User: The target is a DUF397 domain-containing protein from Nocardia: MTPTIRPRWTISSHSGGNGGECVEVDLVSDPVRIRDTKFQRNPRNKGKAQPQIAVPANLWPEVCNLAVSMVSRQVSDALSVTIHPDGSATFSGRQATLFYTPAEMDAFAKGVVDGEFDLS

The starting design is a 69-residue minibinder: QAATFQEAFAANRRAFQELIRRFREENPGDALSPQEYAYLFRKLRPGPSSDREILEEFYRLRRLARRAQ

Predicted structure:
Amino acid sequence: MTPTIRPRWTISSHSGGNGGECVEVDLVSDPVRIRDTKFQRNPRNKGKAQPQIAVPANLWPEVCNLAVSMVSRQVSDALSVTIHPDGSATFSGRQATLFYTPAEMDAFAKGVVDGEFDLS
Amino acid sequence: QAATFQEAFAANRRAFQELIRRFREENPGDALSPQEYAYLFRKLRPGPSSDREILEEFYRLRRLARRAQ
């Protein structure tokens, strides 16, 4: 038995040179986890745990679809995606709300289309 | 219903990859804005696609938008 399964945080290959501002996704776990690397840069978050949103694996394709199509939706009782007019987005989960800039969302969407965020 | 949605998502993604491949062949080095990318994704339909018709309408709209700027 090889219990070496650990979270693996994937970012889009389309992300810019600012490596600290990305959509990060753990595709190995079920549920899938999303987190925001910008959280620790806000001084108001000093000492707070990095928030994550859990996305059940069966809903992950829908979340990806909404990101690529730039469409807002309440995906479940516990999960919504809001796409703002400038292309930024808010992901709201049961335990966290995450905000992503237009550039982060664009890079994420292109990574989705390239298959970089497919589940194994 | 959920199984149908997942099938439609997979078909849309594959069809979109093909549409983007054709766009890139016709427009080497050209970049799509996020809004243009999303537009093309939303225009896809399951089943046999008319990529030519989708791209021709996109090029018309793109030309109009650039003239308005």

Where do they meet?

Reply: All structures and outcomes here are computed predictions, not measurements. The site centres on two helical stretches of the target, around P61 to S69 and D106 to V113, with loop residues M70 and D118 alongside. The binder's first helix contributes F9, R13, F16 and Q17, and its second contributes P34, Y37, A38, F41 and R42.

User: What does the replacement R42H do?

Reply: It gives a far poorer predicted binder, so the starting design remains the running best. On the second helix, R42 lies against target S69 and hydrogen-bonds to its backbone. With histidine, the binder cannot be placed reliably. The shorter side chain may be unable to reach that backbone.

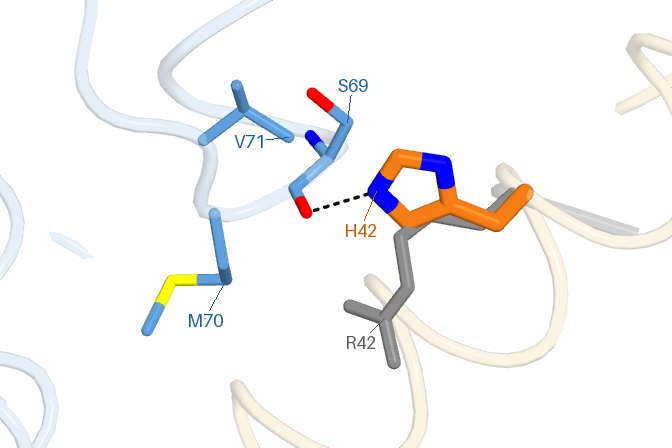
R42H is shown near target S69, M70 and V71, with the old side chain gray, the new one orange and target residues blue. These views use one predicted model apiece and draw its polar contacts as dashes; the discussion ignores those that don't recur across predictions.

User: How about Q17R?

Reply: Q17R ranks higher and becomes the running best. Arginine keeps the hydrogen bond that glutamine makes from the first helix to the backbone of target V113, and also rests against that valine. Binder R13 gains contact with target V112, including a hydrogen bond to its backbone. Arginine's long stem and polar tip plausibly suit a patch where nonpolar side chains adjoin exposed carbonyls.

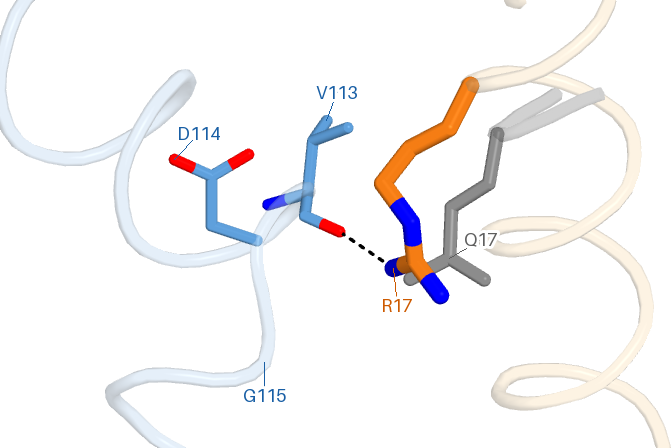
Q17R is shown with target V113, D114 and G115.

User: What happens with F41M?

Reply: This step is predicted to be strongly deleterious and is dropped. The ring of F41, on the second helix, sits against target V68 and S69, whereas the methionine variant has no dependable placement. A flexible chain may be a poor substitute for that broad, rigid surface.

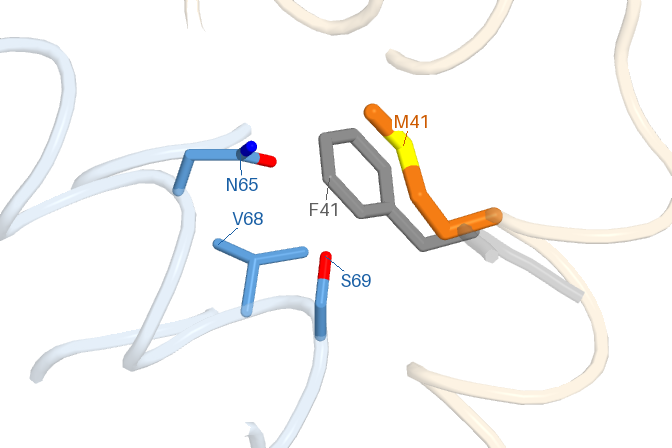
F41M appears beside target N65, V68 and S69.

User: And P34E?

Reply: It ranks far below the running best and is not kept. P34, early in the second helix, touches target D106. With glutamate the binding arrangement is uncertain, though repulsion from that aspartate is a reasonable guess at the cause.

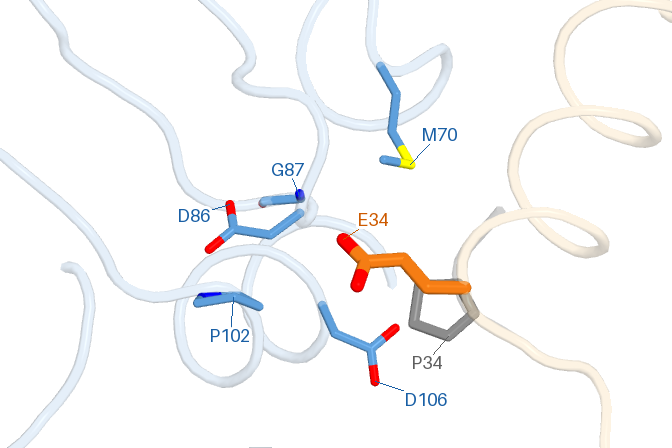
The P34E variant is laid onto the earlier design's pose, with target M70, D86, G87, P102 and D106.

User: What about P34M?

Reply: P34M is also a much poorer predicted binder, so the running best is unchanged. Methionine retains the contact with target D106 and reaches M70, G87 and M105 as well. These contacts do not explain the decline, and touching more of the target evidently need not help.

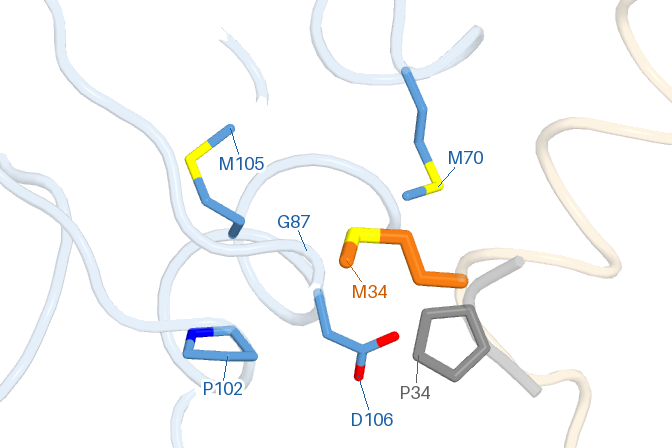
P34M is shown among target M70, G87, P102, M105 and D106.

User: How does F5R+P34H+L61A fare?

Reply: The combination is predicted to be beneficial, and all three replacements join Q17R in the running best. Where proline touches only target D106, H34 nestles among M70, M105, D106 and A109. Its ring hydrogen-bonds to the backbone of target A67, and its own backbone bonds to D106.

On the first helix, F5R exchanges contact with target P61 and E62 for a salt bridge to E62, while bringing a positive charge near target R73. Binder position 61, on the third helix, has no lasting target contact either way. Elsewhere, binder Q6 gains contact with target N58. Binder F9 leaves target C64 and V112, touches E62 and bonds through its backbone to N65, while binder R13 loses its hydrogen bond to V112.

A compact ring that can donate a hydrogen bond may suit this partly polar pocket, but the step cannot assign credit to any one replacement.

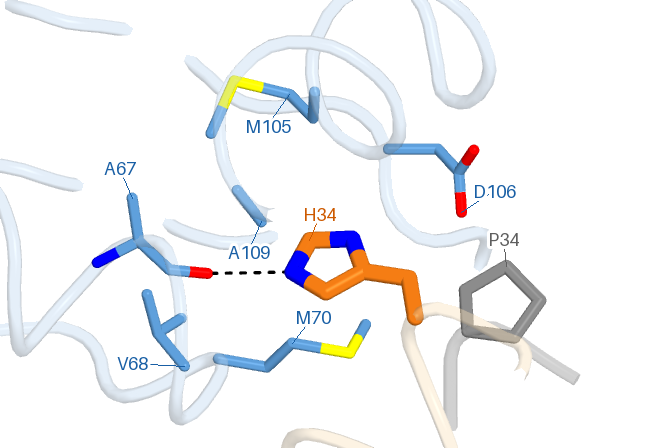
P34H is shown with target A67, V68, M70, M105, D106 and A109.

User: What does L32D do?

Reply: The design ranks far lower, and leucine stays. L32 lies in a binder loop and hydrogen-bonds through its backbone to target K110. The aspartate variant yields no trustworthy arrangement. Aspartate has the same backbone groups, so that bond alone is no explanation, although the new side chain might alter the loop's shape.

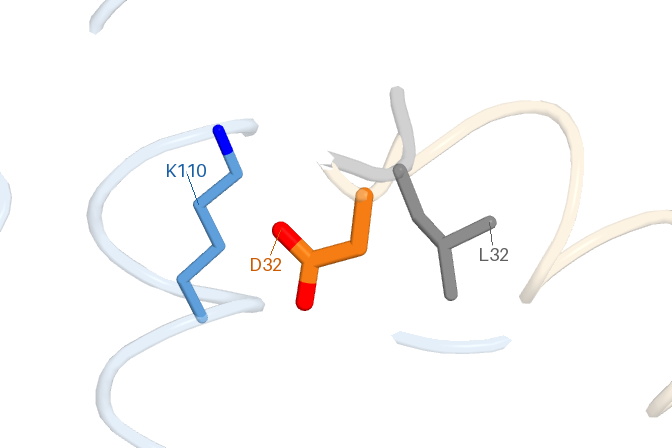
L32D appears beside target K110.

User: And R24A?

Reply: A large deleterious effect is predicted, so it is not carried forward. R24, on the first helix, forms a salt bridge with target D114, while alanine makes no persistent contact. Farther away, binder R5 and F9 lose their contacts with target E62, and R5 is no longer near target R73. The effect extends along the helix, and the contacts do not establish its cause.

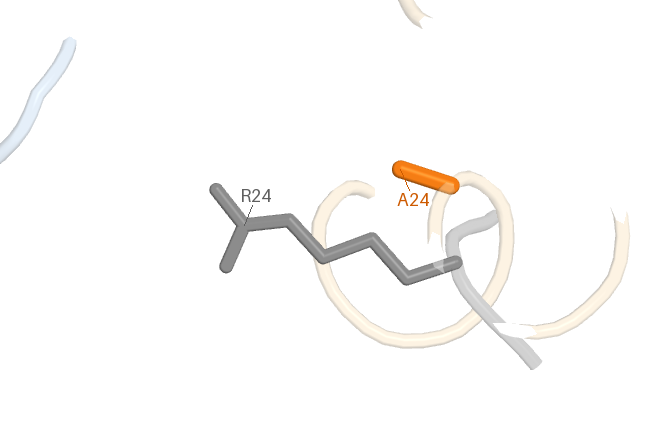
R24A is shown with the old binder laid onto the new pose and no target residue close enough to draw.

User: What comes of R13M?

Reply: R13M is a better predicted binder and becomes the running best. On the first helix, arginine forms a salt bridge with target D118 and hydrogen-bonds to N65 and the backbone of P61. Methionine instead settles against target C64, V112 and V113, and binder N12 picks up a hydrogen bond to N65. The likely benefit is that a nonpolar side chain covers a nonpolar patch while N65 still has a polar partner.

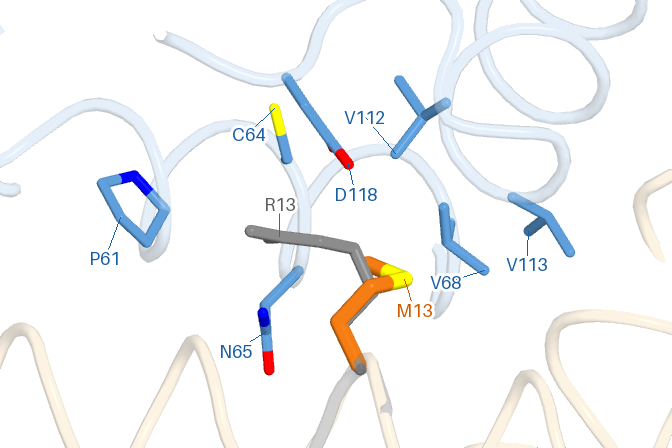
R13M is shown among target P61, C64, N65, V68, V112, V113 and D118.

User: How about F9A?

Reply: It is predicted to be neutral, and the running best keeps F9. At this first-helix position, alanine still touches target P61 and E62 and bonds through its backbone to N65, but no longer lies against N65. Binder Q6, N12 and M13 lose their respective contacts with target P61, N65 and C64. The ring appears dispensable despite those losses.

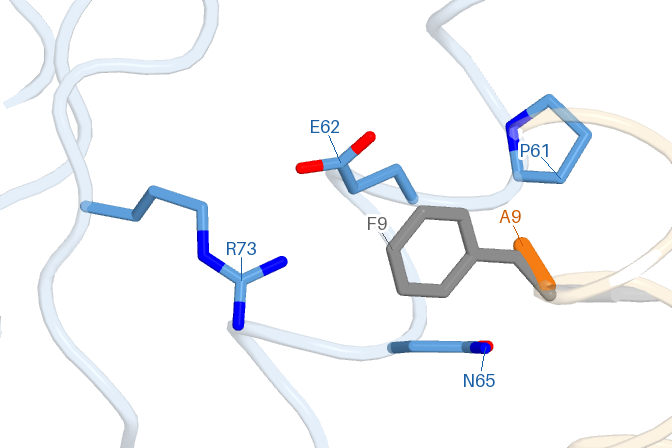
F9A is shown with target P61, E62, N65 and R73.

User: What about A10L+N12D+R17D?

Reply: Together they rank far lower, and none is kept. All lie on the first helix. Position 10 goes from grazing target P61 to grazing D118, and D12 loses asparagine's hydrogen bond to target N65. In the running best, R17 rests on target V113, bonds to the backbones of V112 and V113, and pairs with D118. D17 loses all of this and puts a negative charge near target D114.

The binder also shifts, separating its Q6 from target N58 and P61, and its F9 from E62. Charge reversal beside an acidic patch is a plausible cause, but R17D is not tested alone.

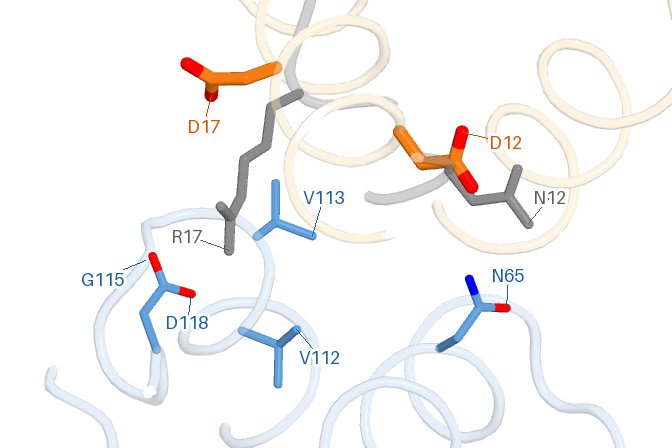
R17D and N12D are shown with target N65, V112, V113, G115 and D118.

User: What happens with F9M?

Reply: It ranks about level with the running best, which stands. Methionine reproduces phenylalanine's contacts with target P61, E62 and N65, including the backbone hydrogen bond, and binder R5 now also leans on E62. This again suggests that position 9 needs no aromatic ring.

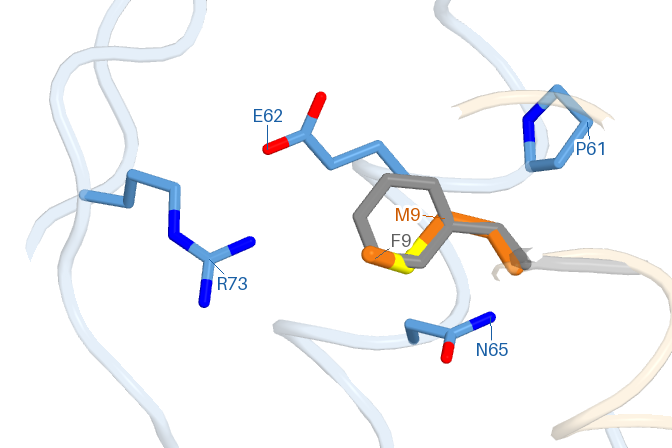
F9M appears beside target P61, E62, N65 and R73.

User: And R5L?

Reply: The predicted effect is neutral, so R5 stays. Leucine has no consistent target contact, removing both the salt bridge to target E62 and the like charge near R73. Those effects may cancel, or both may be small.

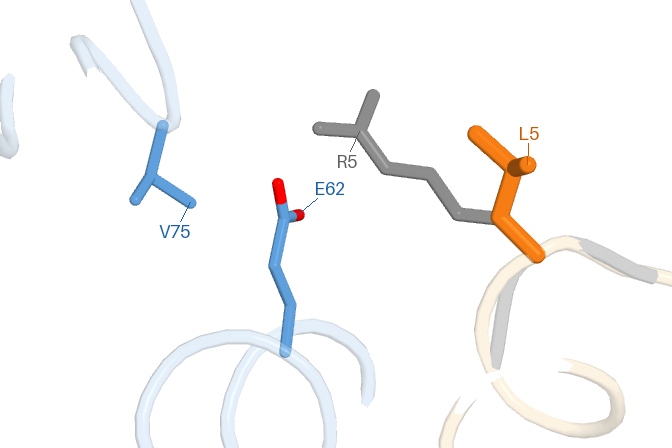
R5L is shown with target E62 and V75.

User: How does Q35R fare?

Reply: Q35R is a comparable predicted binder and is not adopted. On the second helix, both side chains lie against target M70. Arginine adds a hydrogen bond to the backbone of target P85, which perhaps only repays the cost of restraining a long side chain and displacing water.

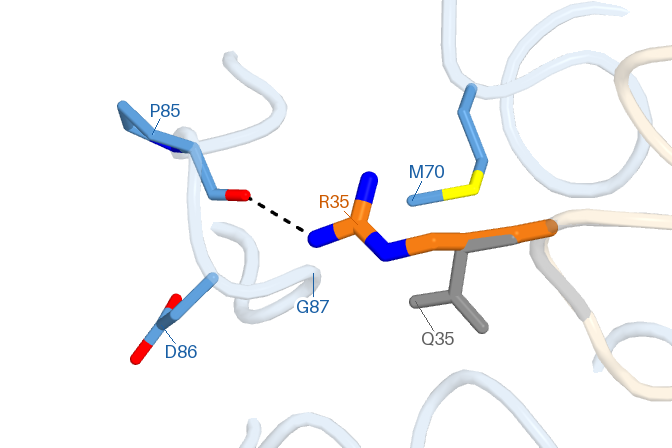
Q35R is shown with target M70, P85, D86 and G87.

User: What does F9W do?

Reply: It ranks lower, leaving the running best unchanged. Tryptophan keeps phenylalanine's contacts and also reaches target R73. Binder M13 moves from target C64 toward N65 and V68, and binder N12 loses its bond to N65. F9A suffers those same losses without a penalty, so the larger ring's bulk is a more likely cause.

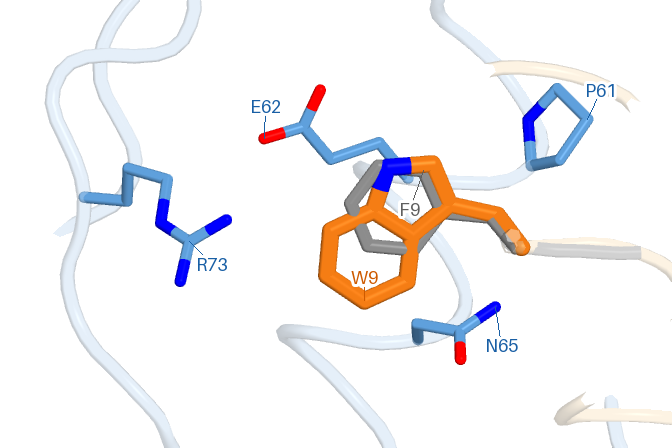
F9W is shown with target P61, E62, N65 and R73.

User: And R24H?

Reply: This step is predicted to be neutral, and R24 is retained. Like alanine, histidine gives up the salt bridge to target D114 and has no stable target contact. Losing that bridge therefore cannot by itself explain R24A. A larger side chain might support the binder's own structure, but the contacts leave this open.

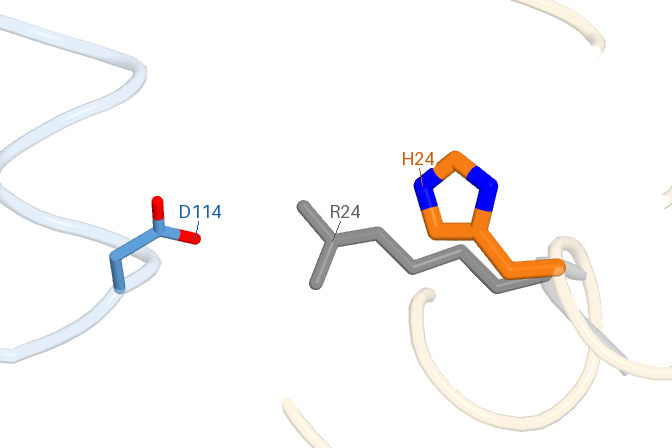
R24H appears beside target D114.

User: Which design is best overall?

Reply: The one carrying F5R+R13M+Q17R+P34H+L61A, a far better predicted binder than the starting design.

Its sequence is: QAATRQEAFAANMRAFRELIRRFREENPGDALSHQEYAYLFRKLRPGPSSDREILEEFYRARRLARRAQ

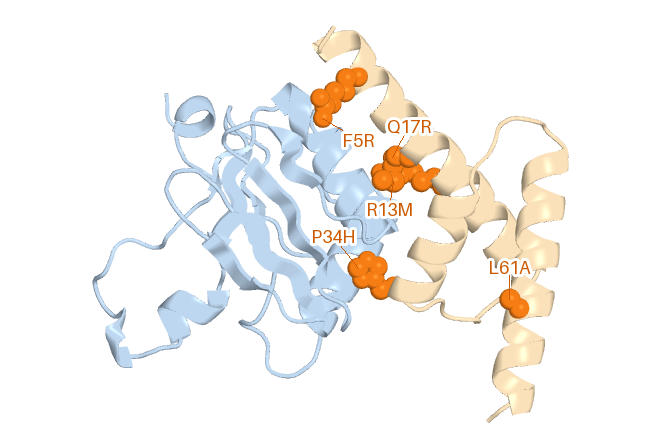
The whole final complex is shown with the target pale blue, the binder pale orange and the side chains that differ from the start as orange spheres.

User: What does this target want from a binder?

Reply: On the binder's first helix, the predictions favor nonpolar methionine at 13 against target C64, V112 and V113, and arginine at 17 reaching the nearby backbone and D118. On the second, they favor phenylalanine at 41 against target V68 and S69, and arginine at 42 bonding to the backbone of S69 and M70. Histidine at 34 appears to fit between target M70 and D106, though its support comes from a combined step. Binder F16, Y37 and A38 add nonpolar contact but are untested.

Binder positions 5 and 35 tolerate the replacements tried, 9 accepts alanine or methionine, and 24 accepts histidine. The predictions favor avoiding tryptophan at 9, alanine at 24, aspartate at 32, glutamate or methionine at 34, methionine at 41 and histidine at 42. Every step that adds an acidic residue ranks far lower, which suggests keeping negative charge away from target D106, D114 and D118.